Scientist: The binder covers a largely helical surface on an Fe-S metabolism associated domain-containing protein from Alphaproteobacteria, where aromatic and aliphatic side chains lie beside polar and charged ones.

The target sequence is MTDRPAISDLQEELIDDFALFDDWMDRYRYIIQMGDALPALSAEEMVDGNLLKGCQSQVWLLRGRSDEGRVQLRGTSDAAIVRGLVALMLRVYDDQPAQDILDHPPRFIAEIGLDEHLSPTRKNGLASMVSAIMDEARSAL

The starting 65-residue minibinder is MTKEEFEKKLSARELAFFRFFLKYKKEFKDPRDLVKEYQKIDPSFSIDELMDLLEPIVEFIFENQ

The predicted pose of the binder on its target:
């Protein structure tokens, strides 16, 4: 058993955090703040080979593995709200066992209401992020 | 950036929505309700276009607090 929080617990934490906000502007503020806290990527990491396909904003996703075989994820974006969405995905899925990622789709997206309150452009980008993470988890098995 | 600089980046249609947003943002808890009301004023926008436009507006507002 690892000391890492379980994906299900991390999703519940996000759901609980967003439930504290009564106003959608406060929720957007929280998303942007999470994105601002993401570690910066270097110029060598922000290359076309790391860009996600199907995103209108530029989203870089770096995918790797720990010595223990856990999926490791880093990422950023040139748009503040999108960078926040990257931060949400990484909070849940970074440094997690591949099988656990595959077993726990991102229920928090619907529970927080992101799929209802994001534009189609942002929903498509979020779906692309989910697909890329699941693809990496499959390849890591 | 300043409000004036941000406004210069907007088309006339987008600027009208931005001004509506500034006037009425506190009257709506759900962003979809705000954009639905504005679509009644300018039906040339789809709901999806207005939702896309909200994101840079929200970013501007929080960058300048």
């Amino acid at each position: 058993m690892t000391d890492r929080p379980a994906i299900s617990d991390l999703q519940e934490e996000l759901i609980d955090d967003f439930a504290l906000f009564d106003d959608w502007m406060d929720r957007y503020r929280y998303i942007i703040q999470m994105g601002d806290a993401l570690p910066a990527l270097s110029a060598e990491e922000m290359v076309d080979g790391n860009l996600l396909k199907g995103c209108q904003s530029q989203v870089w996703l770096l995918r790797g593995r720990s010595d223990e075989g856990r999926v490791q994820l880093r990422g950023t974006s040139d748009a503040a709200i999108v960078r926040g969405l990257v931060a949400l995905m990484l909070r849940v899925y970074d440094d997690q066992p591949a099988q656990d990622i595959l077993d726990h789709p991102p229920r928090f997206i619907a529970e927080i209401g992101l799929d209802e309150h994001l534009s189609p452009t942002r929903k498509n980008g979020l779906a692309s992020m989910v697909s890329a993470i699941m693809d990496e988890a499959r390849s890591a098995l | 950036m300043t409000k004036e600089e941000f406004e210069k980046k907007l088309s006339a249609r987008e600027l009208a929505f931005f001004r509506f947003f500034l006037k009425y943002k506190k009257e709506f808890k759900d962003p979809r309700d705000l954009v639905k009301e504005y679509q009644k004023i300018d039906p040339s926008f789809s709901i999806d276009e207005l939702m896309d436009l909200l994101e840079p507006i929200v970013e501007f507002i929080f960058e300048n607090q």

Colleague: Every structure and outcome here is computed, and none is measured. Each design is compared with the best so far, the baseline.

Scientist: Would ordering I41L with Q65E give me a better binder?

Colleague: Yes, a better one is predicted, and both edits enter the baseline. In the binder's terminal loop, Gln65 only grazes target Arg29, whereas Glu65 forms a salt bridge with it. Position 41, in helix 3, has no lasting target contact either way. The charge pair is a plausible cause, but other contacts shift and neither edit is tested alone.

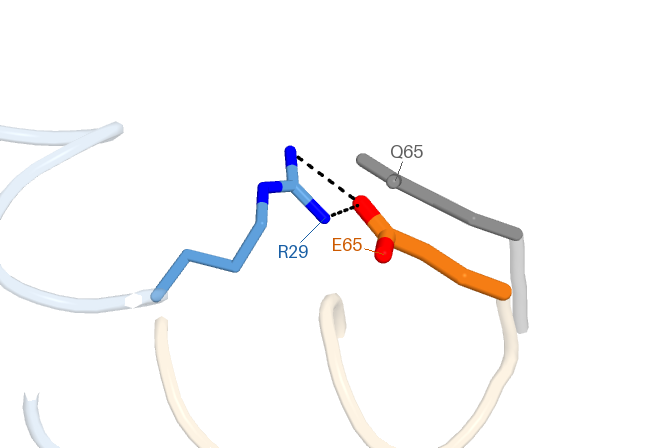
Q65E beside target Arg29, with the old side chain gray, the new one orange and target residues blue. Dashes in these pictures mark polar contacts in a single prediction; only those that persist from model to model count as bonds in the text.

Scientist: Assume F21E and P31R are introduced. Is binding predicted to drop?

Colleague: Yes, it's predicted to drop sharply. Binder Phe21, in helix 2, rests against target Met25, and binder Pro31, in helix 3, against target Trp24 and Tyr28. The edited binder can't be placed reliably. Charges probably suit this hydrophobic patch poorly, though either edit could be responsible.

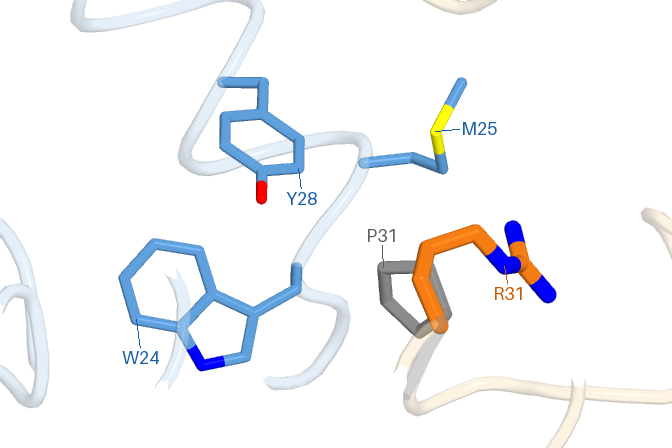
P31R with target Trp24, Met25 and Tyr28.

Scientist: Should D48K with M51F go into the affinity-maturation round?

Colleague: No, the pair is predicted to undermine binding. In binder helix 4, Asp48 touches target Pro120, while Met51 lies against target His117 and Ser119. With no trustworthy arrangement for the new complex, I can't separate the charge reversal from the swap of a flexible chain for a rigid ring.

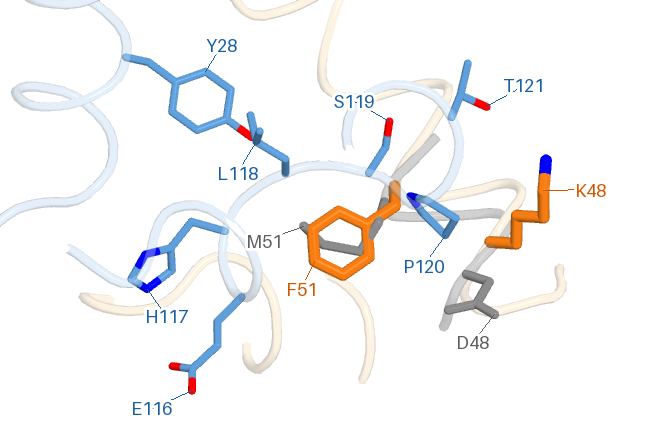
D48K and M51F with target Tyr28 and the stretch from Glu116 to Thr121.

Scientist: Would D52N be a step backward?

Colleague: Yes, predicted binding worsens. Binder Asp52, in helix 4, hydrogen-bonds to target Ser119 and Thr121, while asparagine keeps only the Ser119 bond. A carboxylate seems better suited than a neutral amide to accepting bonds from both.

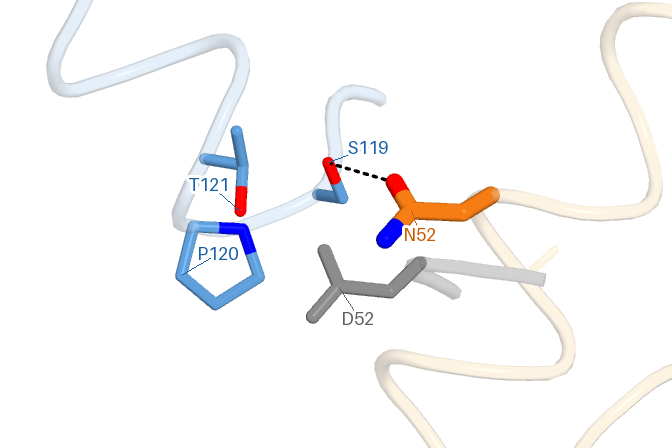
D52N with target Ser119, Pro120 and Thr121.

Scientist: Is E55H likely to make the binder stickier?

Colleague: Yes, it's predicted to be far stickier, and it joins the baseline. Binder Glu55, in helix 4, touches target Ile81 and Ser119 and pairs with target Arg122. Histidine gives up that salt bridge but still touches all three, adding contact with target Tyr28 and Leu118 and a hydrogen bond to the backbone of target His117. The ring probably fills this site better while still offering polar atoms to the backbone.

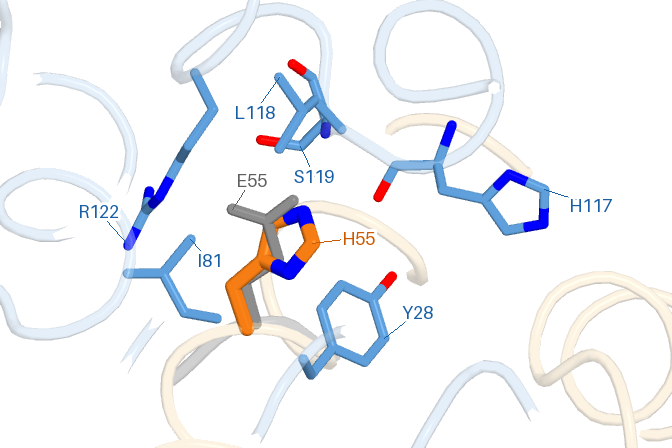
E55H with target Tyr28, Ile81, His117, Leu118, Ser119 and Arg122.

Scientist: Frankly, is R32W bad news for binding?

Colleague: Yes, predicted binding suffers badly. Binder Arg32, in helix 3, hydrogen-bonds to the backbone of target Glu116 and leans on target His117. With tryptophan, no dependable binding arrangement emerges. A bulky indole may be unable to reproduce arginine's flexible, polar reach.

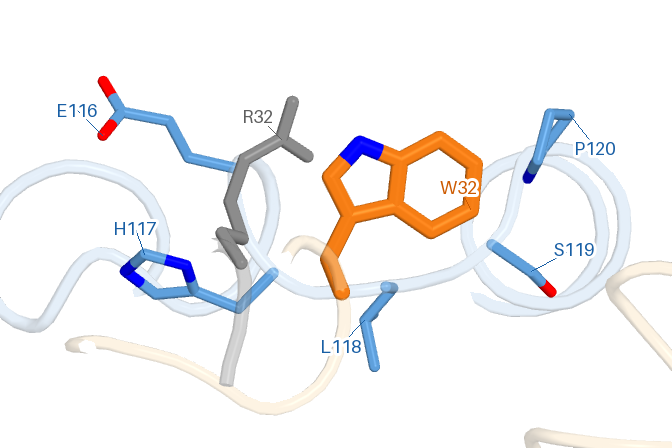
R32W with the target stretch from Glu116 to Pro120.

Scientist: Would ordering V58I give me a better binder than I have now?

Colleague: No, an equivalent one is predicted, so valine stays. At this helix 4 position, both side chains sit against target Met25, Tyr28 and Ile81. The extra carbon apparently fits but finds no new partner.

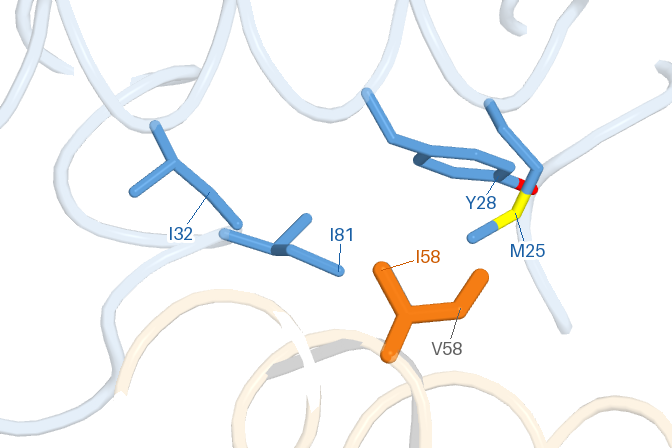
V58I with target Met25, Tyr28, Ile32 and Ile81.

Scientist: Suppose D52E is introduced. Is binding predicted to drop?

Colleague: No, it's predicted to rise, and the edit is carried forward. Binder Glu52 keeps aspartate's hydrogen bonds to target Ser119 and Thr121. It also reaches the target's Pro120 and Thr121 backbone, and forms a salt bridge with target Arg122. Taken with D52N, this suggests that the charge matters and a longer side chain places it better.

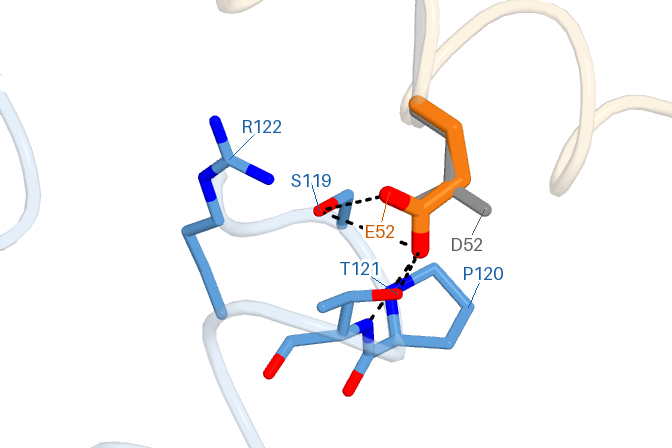
D52E with target Ser119, Pro120, Thr121 and Arg122.

Scientist: Does R32K belong in the affinity-maturation round?

Colleague: No, it weakens modelled binding. Binder Arg32 bonds to the backbone of target Glu116 and touches target His117, whereas lysine merely brushes Glu116. Positive charge alone seems insufficient here.

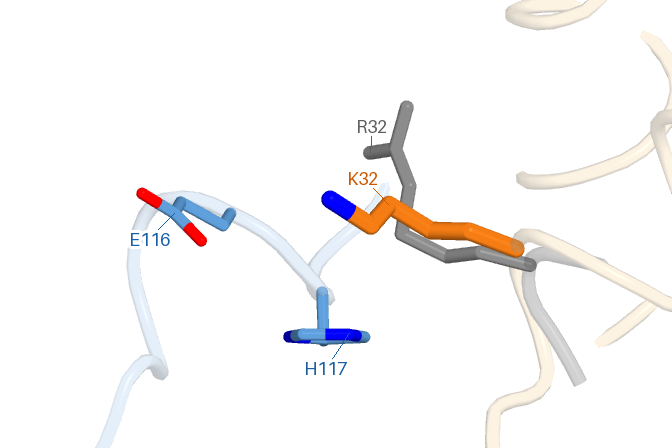
R32K with target Glu116 and His117.

Scientist: Would H55N be a step backward for this binder?

Colleague: Yes, binding is expected to worsen. Binder Asn55 still touches target Ile81 and Arg122 and hydrogen-bonds to target Ser119, but it lacks histidine's backbone bond there and its contact with target Tyr28 and Leu118. That supports the idea that the ring's bulk matters alongside its polarity.

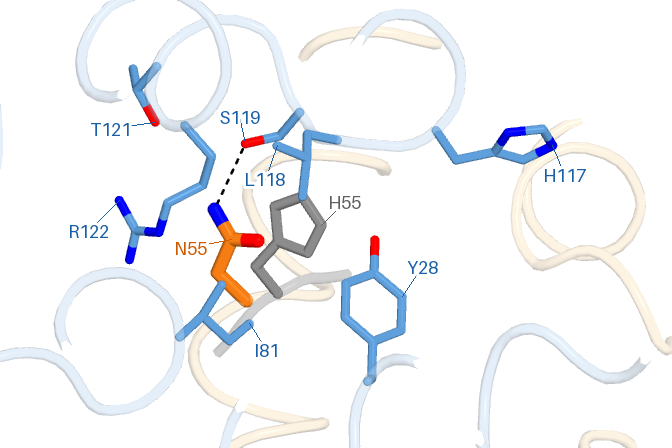
H55N with target Tyr28, Ile81, Leu118, Ser119, Arg122 and their neighbors.

Scientist: Are R32G and M51A together likely to make it stickier?

Colleague: No, it's predicted to be far less sticky. Binder Gly32 loses arginine's hold on target Glu116 and His117. Binder Ala51 still touches target Ser119 but, unlike methionine, misses His117. Trimming both probably leaves that stretch poorly covered, and glycine may loosen helix 3, though I can't divide the blame.

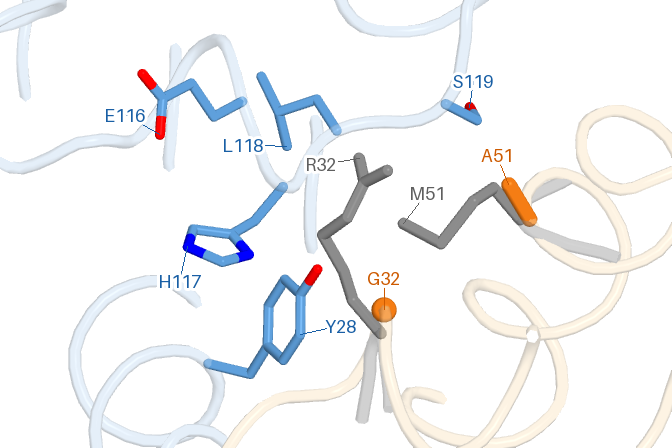
R32G and M51A with target Tyr28 and the stretch from Glu116 to Ser119.

Scientist: Plainly put, is P56D bad news for binding?

Colleague: No, good news: predicted binding rises, and this becomes the baseline. Binder Pro56, in helix 4, hardly reaches target Arg122, while aspartate forms a salt bridge with it. Removing proline may also steady the helix by restoring a backbone hydrogen-bond donor.

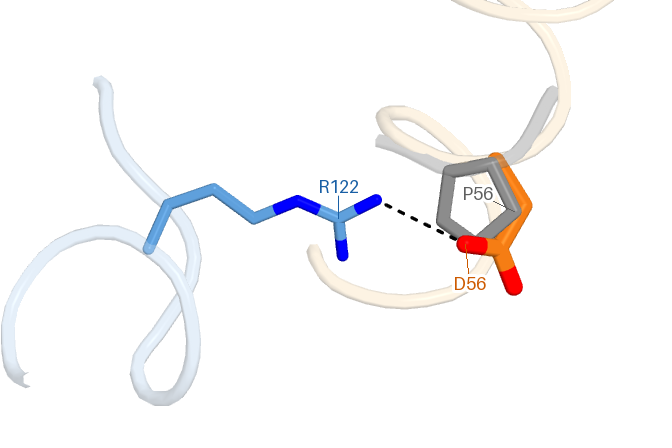
P56D with target Arg122.

Scientist: Would ordering F62L get me a better binder?

Colleague: No, the prediction is a worse one. In binder helix 4, both side chains meet target Met25, Tyr28, Arg29 and Ile32, so their partners don't explain the loss. The broad aromatic ring may cover that patch more fully, although contacts elsewhere shift too.

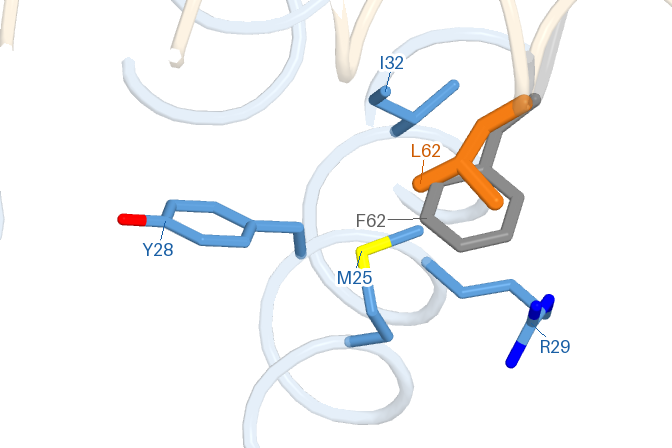
F62L with target Met25, Tyr28, Arg29 and Ile32.

Scientist: Assume R32K is introduced now that the baseline carries P56D. Is binding predicted to drop?

Colleague: Yes, it's predicted to drop again. This time lysine keeps arginine's hydrogen bond to the backbone of target Glu116, so losing that bond can't explain both results. Binder Lys29, in a loop, lets go of target Asp22 and Trp24, but the reason for arginine's advantage remains unclear.

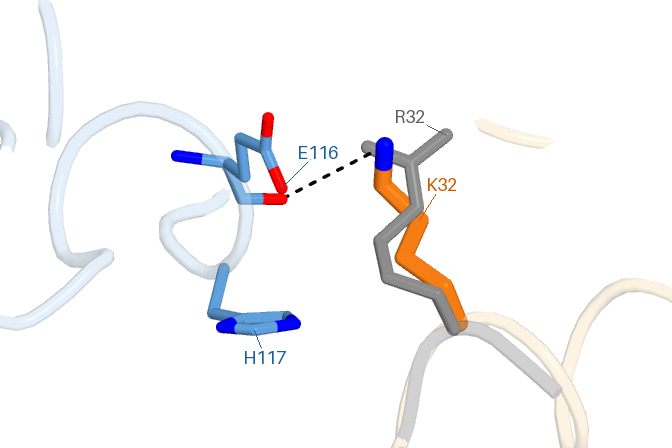
R32K beside target Glu116 and His117.

Scientist: Should L54A go into the affinity-maturation round?

Colleague: It's optional, since predicted binding is about the same, and the baseline keeps leucine. Binder Leu54, in helix 4, touches target Tyr28, while alanine has no stable partner. Binder Lys29 loses its contacts here too, as binder Phe21 and Lys25 pick up target Trp24. Either the leucine contact is dispensable or these shifts compensate.

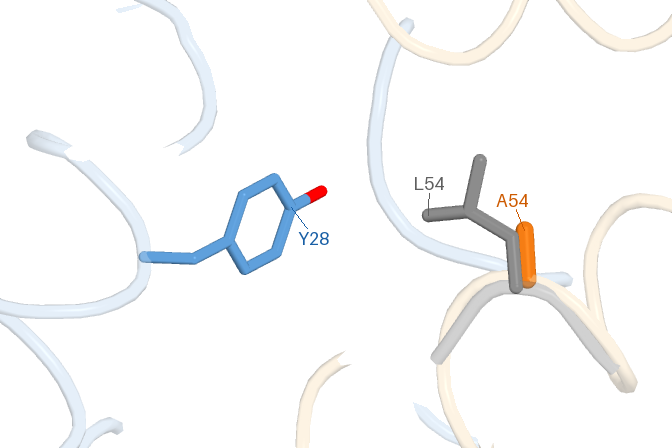
L54A with target Tyr28.

Scientist: Would E65W be a step backward?

Colleague: Yes, predicted binding worsens greatly. Binder Glu65 pairs with target Arg29, whereas tryptophan settles against nothing on the target. This suggests that the terminal acid is useful and that a large aromatic can't replace it.

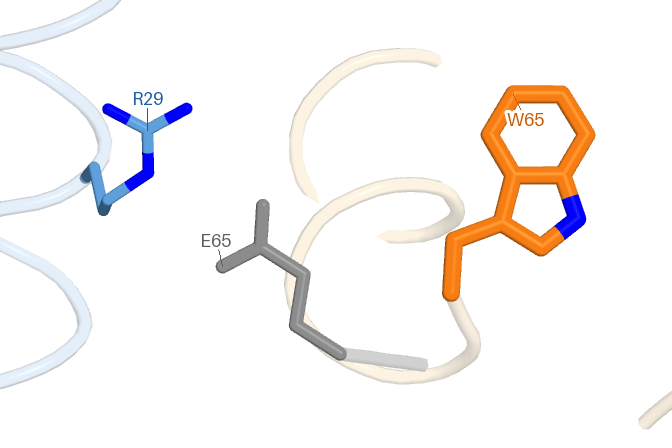
E65W with target Arg29.

Scientist: Which design comes out best overall?

Colleague: The one carrying I41L, D52E, E55H, P56D and Q65E. It's predicted to bind far better than the starting design, and its interface is modelled with confidence.

Its sequence is MTKEEFEKKLSARELAFFRFFLKYKKEFKDPRDLVKEYQKLDPSFSIDELMELLHDIVEFIFENE

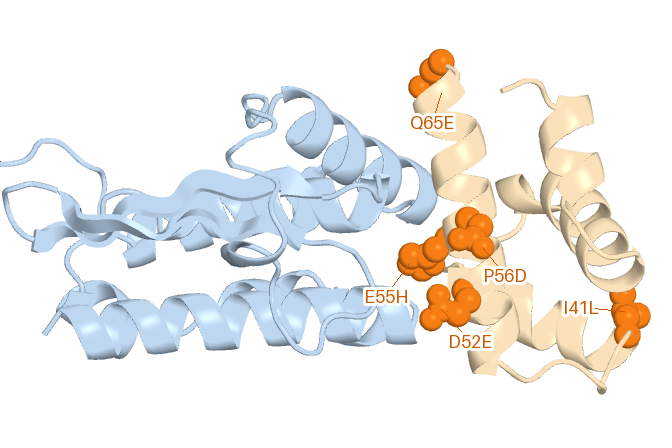
The whole final complex, with the target pale blue, the binder pale orange and side chains that differ from the start as orange spheres.

Scientist: So what does this target want from a binder?

Colleague: The predictions favor an interface carried mainly by binder helix 4. His55 offers a polar ring that touches target Tyr28, Ile81 and Leu118 while bonding to nearby backbone. The target's hydrophobic patch around Met25 and Tyr28 prefers phenylalanine to leucine at binder position 62, accepts valine or isoleucine at 58, and tolerates alanine at 54.

Around that center, they favor acids facing the target's arginines: binder Glu52 and Asp56 toward Arg122, and binder Glu65 toward Arg29. Binder Glu59 and Glu63 also pair with target Arg122 and Arg83, respectively, though no edit tests them. At binder position 32, arginine does better than every replacement tried.

They argue against asparagine at binder position 52 or 55, and tryptophan at 32 or 65. On the less specific evidence of paired edits, they also favor keeping binder Asp48 and Met51, and avoiding charges at binder positions 21 and 31, which face the target's Trp24, Met25 and Tyr28.